Scientist: The target is a GCN5-related N-acetyltransferase from Exiguobacterium.

Target sequence: MIRRATLMDGKALSDLMRRIDRETKYMLYEPEERSMSTEQAEAFIERFGQAANSDIFVVDVDEQLVGYVLVVGGKPSRIRHRANLVIGLLDAYTGRGLGAGLLEAVDAFAVEAGLVRMELTVRKDNLRAIELYHKFGFNIEGTRIASLFIDGEYVDELAMSKIFTTEEI

Starting minibinder: SNYMNTPMKYMVQSIVADYAEKHGVDPDELYDAFVELLDSMDPEEREEMLDALANEAAFAEQLKGIVDEMRQ

Predicted complex (target, then binder):
């Protein structure tokens, strides 16, 4: 079930983010990237779950959180019309339409919030995610060369965006 | 920096932007100054500073010294 996060999700979201981060990293000997504590995740949910241009959705399967999406709207007025997306899903739950469900919730939120532009980055080798984003109307705007260092190798990312305003020809 | 995952970076950026606006300083400059401060700390000090993210008011108070220096 895809739903908005609540403050009661703090521990589960903290644990989920940590698990997803471990799946996408890599080398055990590198310094650990910090993950949010339960209390930090609760504060995060409070800040972004109640903002006009931001929200948090989770994938709840049998009372277990297995995926999330963060919609992080811009704070300064000149960028308040746009949001960044962070999407995470446990590997075992990919390929089941759950990513599409999260993007459906994001689209509904974007229209309600009056957002004009959504942005994300995605690993260039994540062909399935790229295909999904294209189906939801995201387009590639550029390549972020060597933007990540994973398992001793540099990895490129694609910068993708979706516009919620129809332009005249 | 490697000591914050992407959600933590957005949380910090958002709080910093609110504080910068309230105090009339550039949000990108304040954020960069905060990251420079964290980079200068040993791991224990950095962890303690980031632990304050659980309480926005406590975290925001850590920005006061940076803003004061930016205004000199």
């Amino acid at each position: 079930m895809i739903r908005r996060a609540t403050l009661m999700d703090g521990k589960a979201l903290s644990d989920l983010m940590r698990r997803i981060d471990r799946e996408t990293k890599y080398m055990l000997y590198e310094p650990e990237e910090r993950s949010m504590s339960t209390e930090q995740a609760e504060a995060f949910i409070e800040r972004f779950g109640q903002a006009a241009n931001s929200d948090i959705f989770v994938v709840d399967v049998d009372e277990q959180l297995v995926g999330y999406v963060l919609v992080v709207g811009g704070k300064p007025s000149r960028i308040r019309h746009r949001a960044n997306l962070v999407i995470g899903l446990l590997d075992a739950y990919t390929g089941r339409g759950l990513g599409a469900g999260l993007l459906e919730a994001v689209d509904a939120f974007a229209v309600e919030a009056g957002l004009v532009r959504m942005e994300l980055t995605v690993r260039k080798d994540n062909l399935r995610a790229i295909e999904l984003y294209h189906k939801f109307g995201f387009n590639i705007e550029g390549t972020r060369i060597a933007s990540l260092f994973i398992d001793g190798e540099y990895v490129d990312e694609l910068a993708m965006s979706k516009i919620f305003t129809t332009e005249e020809i | 920096s490697n000591y914050m995952n992407t959600p933590m970076k957005y949380m910090v950026q958002s709080i910093v932007a609110d504080y910068a606006e309230k105090h009339g300083v550039d949000p990108d400059e304040l954020y960069d100054a905060f990251v420079e401060l964290l980079d200068s700390m040993d791991p224990e000090e950095r962890e303690e500073m980031l632990d304050a993210l659980a309480n926005e008011a406590a975290f925001a108070e850590q920005l006061k010294g940076i803003v004061d220096e930016m205004r000199q």

Colleague: All structures and outcomes here come from computation, not from experiment.

Scientist: Would the binder mutant Ile15Arg/Ala54Lys be preferred over the starting design for engaging the target?

Colleague: No, the starting design is predicted to bind far better. Its Ile15, in helix 1, rests against target Arg47, and its Ala54, in helix 3, against target Glu39 and Gln40. The mutant has no reliable placement. Repulsion between the new arginine and target Arg47 is plausible, but the replacements' effects cannot be separated.

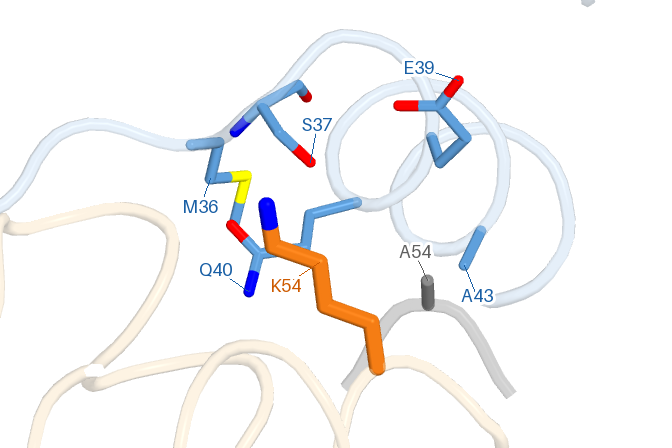
Ala54Lys overlaid on the earlier pose near target Glu39 and Gln40, with the old side chain gray, the new one orange and target residues blue. The close-ups each come from a single predicted structure, whose polar contacts are dashed; the text goes by what most predictions agree on, which may be fewer bonds.

Scientist: Does Leu50Ala weaken binding?

Colleague: Yes, it is predicted to. This helix 3 residue hydrogen-bonds to target Gln40 through its backbone, which alanine also does. Elsewhere, binder Tyr3 gains contact with target Glu32, but hydrogen bonds disappear from binder Asn5 to target Asp21 and Arg34, and from binder Ser14's backbone to target Arg47. Leucine's bulk may help hold the interface in position.

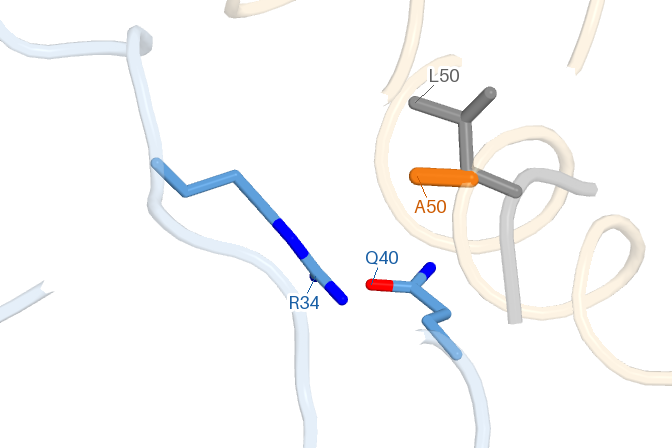
Leu50Ala with target Arg34 and Gln40.

Scientist: Does Asn2His make this a weaker binder?

Colleague: No, predicted binding is about unchanged, so the starting design remains the incumbent. Either residue in this loop only grazes target Glu32 and Glu33. Binder Leu53 leaves target Gln40, and binder Asn5 loses the same hydrogen bonds as in the previous mutant, suggesting that they matter little.

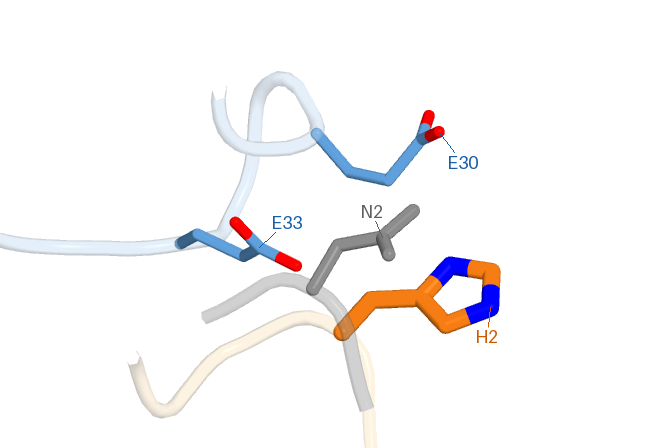
Asn2His with target Glu30 and Glu33.

Scientist: Would Tyr3His/Asn5Ser disrupt binding to the target?

Colleague: No, it enhances predicted binding and becomes the incumbent. Both positions lie in the binder's opening loop, where residue 3 only brushes target Arg34 before and after. Ser5 keeps the backbone-to-backbone hydrogen bond with that arginine, but gives up asparagine's other bond to it, the bond to target Asp21 and contact with target Glu33. Binder Glu56 also loses its packing against target Arg47, though their salt bridge remains. These losses don't explain the gain, and neither replacement can take sole credit.

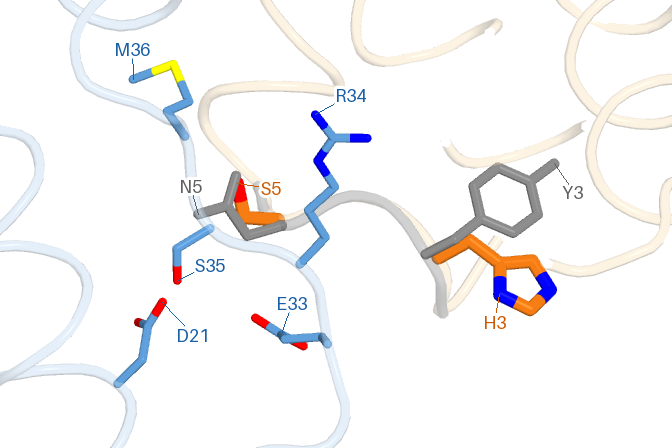
Tyr3His/Asn5Ser with target Asp21, Glu33 and Arg34.

Scientist: Would a Glu56Ala mutant be preferred over this new incumbent?

Colleague: No, the incumbent is expected to bind far better. Glu56, in binder helix 4, makes that salt bridge to target Arg47, and with alanine no dependable bound arrangement emerges. A methyl group cannot offset arginine's positive charge, so the charge pairing probably anchors this part of the interface.

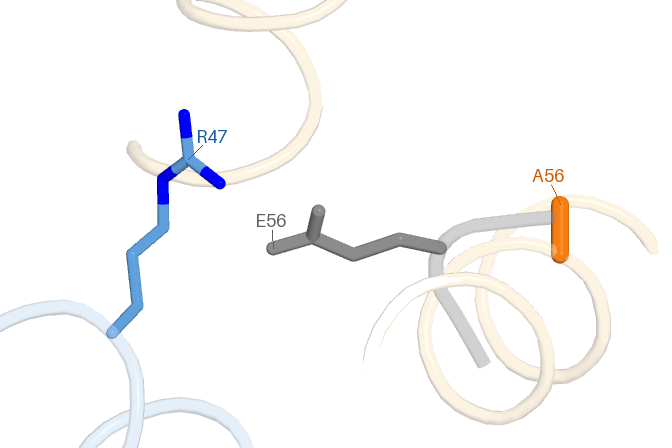
Glu56Ala overlaid on the earlier pose beside target Arg47.

Scientist: Does Met8Ala/Ala54Arg weaken binding?

Colleague: Yes, the predicted loss is large. Met8, in binder helix 1, lies against target Arg34 and Met36, whereas alanine meets target Glu33. Binder Arg54 hydrogen-bonds to target Gln40 and the backbone of target Ser35, but loses alanine's contact with target Glu39 and brings positive charge near target Arg34. The binder shifts, its Pro7 leaving target Phe44 and Leu70, and its Met11 leaving target Ala43. Lost nonpolar contact and repulsion could both outweigh the new bonds.

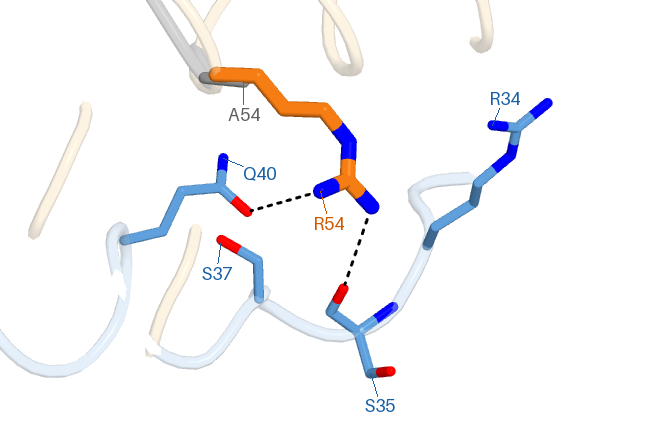
Ala54Arg with target Arg34, Ser35 and Gln40, the old binder overlaid on the new pose.

Scientist: Does Ile15Pro/Leu50Ala make it a weaker binder?

Colleague: Yes, much weaker in the prediction. In the incumbent, Ile15 contacts target Arg47, while Leu50 contacts target Arg34 and bonds through its backbone to target Gln40. The mutant cannot be placed with confidence. Leu50Ala was already unfavorable alone, and proline, lacking a backbone amide hydrogen, may also distort helix 1.

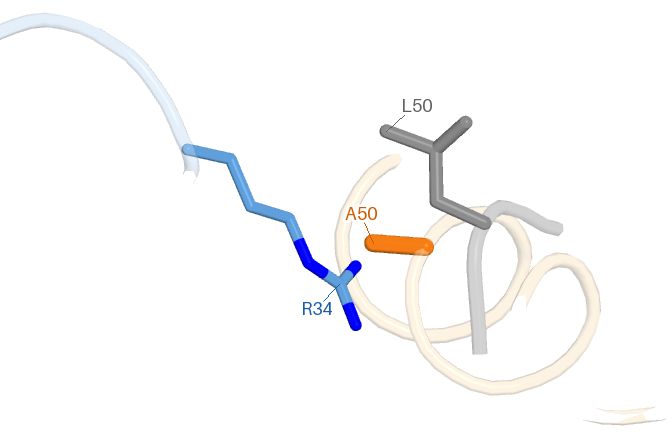
Leu50Ala overlaid on the earlier pose beside target Arg34.

Scientist: Would Glu47Leu in the binder disrupt binding?

Colleague: No, modelled binding looks undisturbed, and the incumbent stays. This helix 3 glutamate makes a salt bridge and a backbone hydrogen bond to target Arg34. Leucine instead leans against that arginine, while binder Met8 loses contact with it. Arginine's side chain has a nonpolar stretch, so packing may compensate for the lost charge pair.

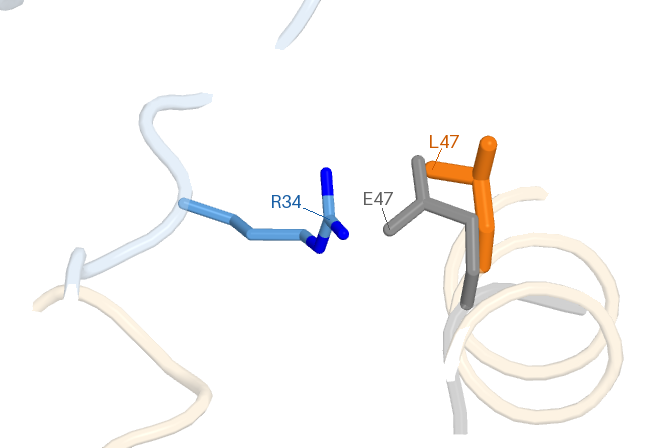
Glu47Leu with target Arg34.

Scientist: Would Ala17Phe be preferred over the incumbent for engaging the target?

Colleague: Yes, it is predicted to bind better, and it is carried forward. Alanine at this helix 1 position touches only target Lys75. Phenylalanine keeps that contact and reaches Pro76 in the same target loop. The ring probably buries more surface against the proline and the lysine's hydrocarbon chain.

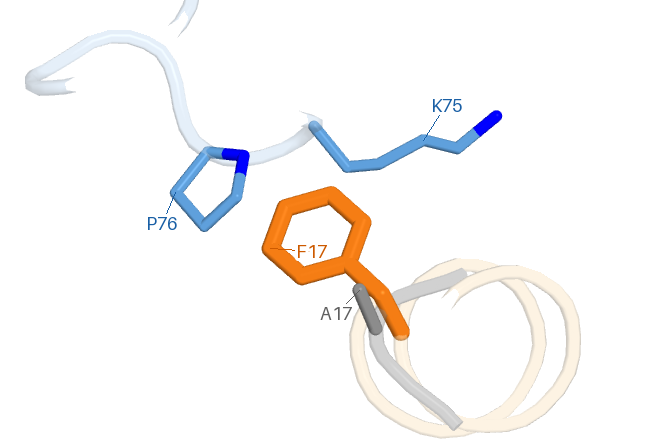
Ala17Phe with target Lys75 and Pro76.

Scientist: Does Lys22Glu weaken binding?

Colleague: Yes, computed binding is weaker. Neither residue at this helix 1 position makes lasting contact with the target. Binder Glu47 loses its backbone hydrogen bond to target Arg34, but Glu47Leu lost that without evident cost, so the contacts don't explain this result.

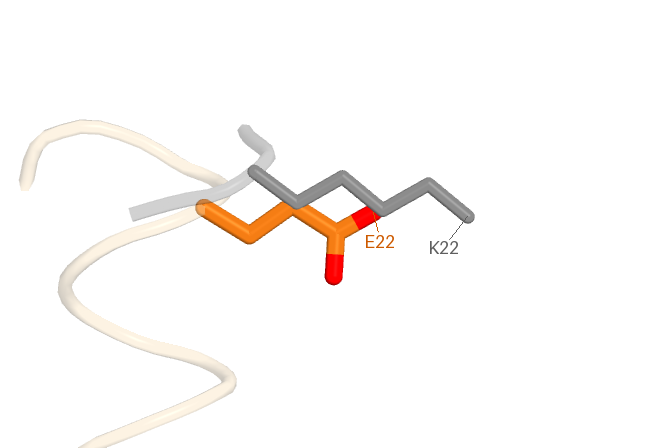
Lys22Glu, with no target residue near enough to be drawn.

Scientist: Does Tyr10Ser/Ser14Lys make this a weaker binder?

Colleague: Yes, it is predicted to be far weaker. In the incumbent's helix 1, Tyr10 lies on the target's strand residues Val72 and Asn84, while Ser14 fits against target Arg47 and Phe48 and hydrogen-bonds to the arginine. The mutant yields no trustworthy complex. Removing the ring may leave a gap, and lysine may crowd and repel target Arg47, but neither replacement is isolated.

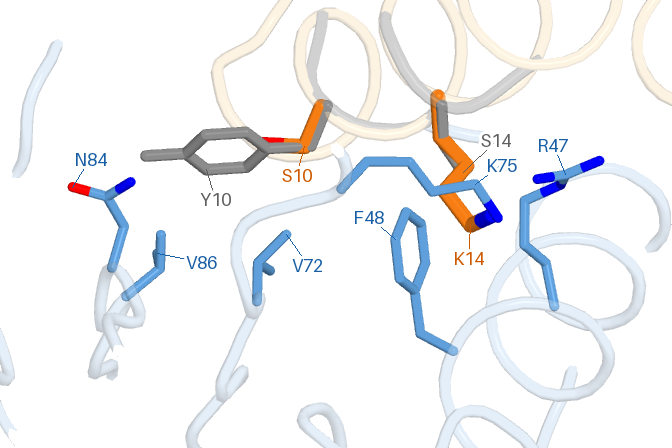
Tyr10Ser/Ser14Lys overlaid on the earlier pose with target Arg47, Phe48, Val72 and Asn84.

Scientist: Would Leu50Phe/Asp51Arg disrupt binding?

Colleague: Yes, predicted binding is severely disrupted. In binder helix 3, Phe50 keeps the backbone bond to target Gln40 but loses leucine's contact with target Arg34. Binder Asp51's salt bridge to that arginine also goes, and Arg51 merely skims target Gln40. Elsewhere, binder Met11 leaves target Phe48, binder Phe17 leaves target Lys75, and binder Glu47 loses its backbone bond to target Arg34. Both the charge reversal and the bulkier ring could contribute.

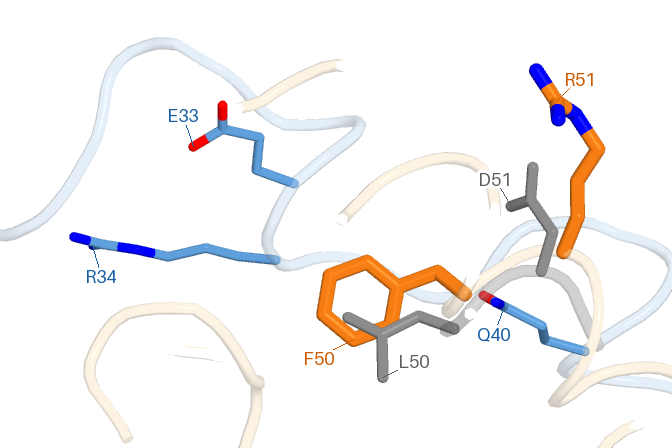
Leu50Phe/Asp51Arg with target Glu33, Arg34 and Gln40.

Scientist: Would His3Phe/Ile15Gln be preferred over the incumbent?

Colleague: No, the incumbent is expected to bind far better. Its His3 hardly meets target Glu32 and Arg34, whereas its Ile15 sits against target Arg47. The mutant's position on the target is uncertain. Losing isoleucine's nonpolar surface would fit the arginine and proline results too, though each of these mutants carries another replacement.

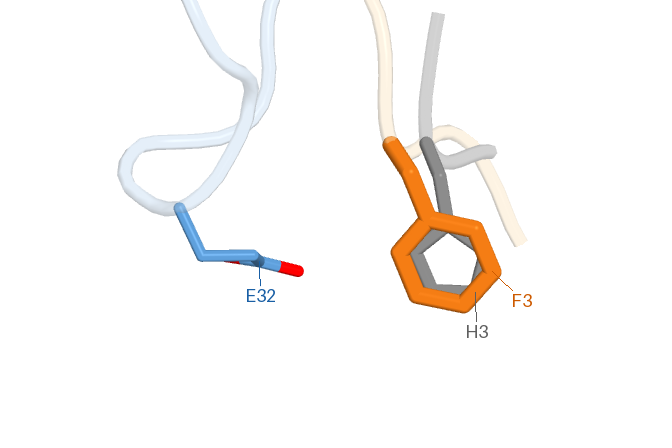
His3Phe with target Glu32.

Scientist: Does Tyr10Lys/Leu50Tyr weaken binding?

Colleague: Yes, by a wide predicted margin. Binder Tyr10 covers target Val72 and Asn84, and binder Leu50 meets target Arg34 and Gln40, but the mutant has no convincing fit to compare. Flexible, charged lysine may substitute poorly for a flat ring, and tyrosine may be the wrong shape at position 50.

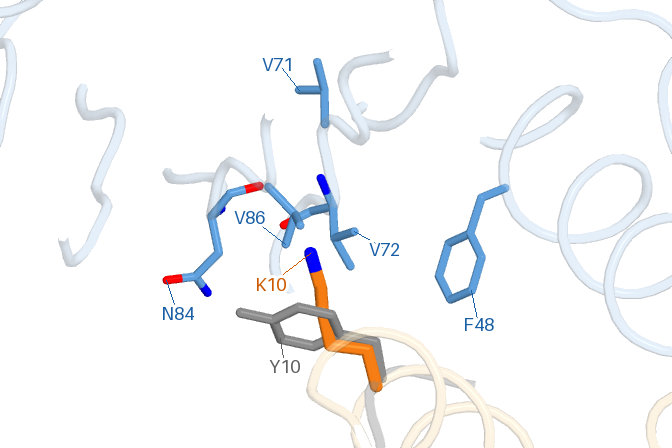
Tyr10Lys overlaid on the earlier pose with target Val72, Asn84 and Val86.

Scientist: Does Met11Phe/Phe17Gly make it a weaker binder?

Colleague: No, predicted binding is about the same, so the incumbent stays. In binder helix 1, Phe11 keeps methionine's contacts with target Ala43, Phe44 and Phe48 and adds target Met36 and Arg47, while Gly17 gives up target Lys75 and Pro76. Binder Thr6 gains target Val86 and binder Tyr10 gains target Leu70, but binder Pro7 loses target Met36 and Leu70, and binder Met8 loses target Arg34. A gain at position 11 may offset a loss at 17, though Met11Phe is not assessed alone.

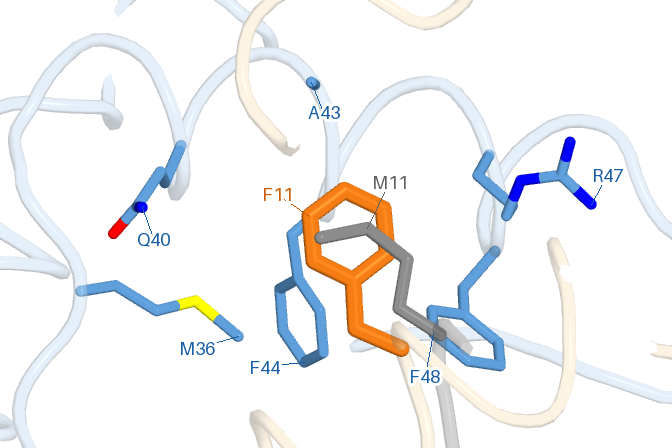
Met11Phe with target Met36, Ala43, Phe44, Arg47 and Phe48.

Scientist: Which design is best overall?

Colleague: The one carrying Tyr3His/Asn5Ser/Ala17Phe. It is predicted to bind better than the start, with a confidently modelled interface.

Its sequence: SNHMSTPMKYMVQSIVFDYAEKHGVDPDELYDAFVELLDSMDPEEREEMLDALANEAAFAEQLKGIVDEMRQ

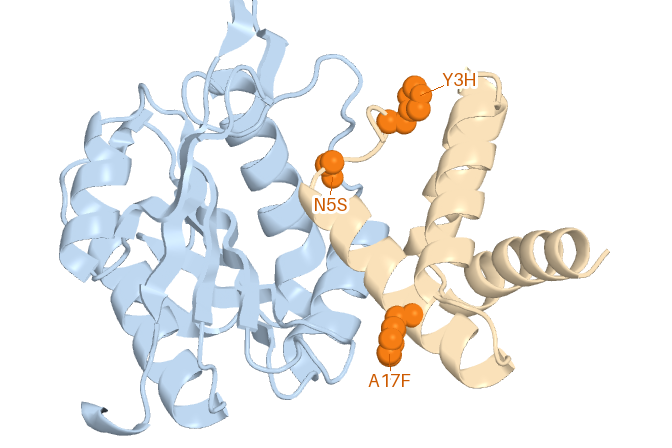
The final complex, with the target pale blue, the binder pale orange and the Tyr3His/Asn5Ser/Ala17Phe side chains as orange spheres.

Scientist: What does this target want from a binder?

Colleague: The predictions favor a largely nonpolar face on binder helix 1, with Pro7, Met8, Tyr10 and Met11 covering target Met36, Phe44, Phe48, Leu70 and Val72, and an aromatic ring at binder position 17 reaching target Lys75 and Pro76. Around target Arg47, they favor the binder's small Ser14, nonpolar Ile15 and acidic Asp18 and Glu56, with Glu56 having the most direct support. Target Arg34 is met by binder Leu50 and acidic Asp51, while binder position 47 accepts glutamate or leucine. In the opening loop, His3 and Ser5 are favored as a pair.

They disfavor trimming binder Leu50 or Glu56 to alanine, or reversing the charge of binder Lys22. Less certainly, because the evidence comes from paired replacements, they argue against positive charge at binder positions 14, 15, 51 and 54, proline at 15, aromatic rings at 50, and giving up Met8, Tyr10 or Ile15.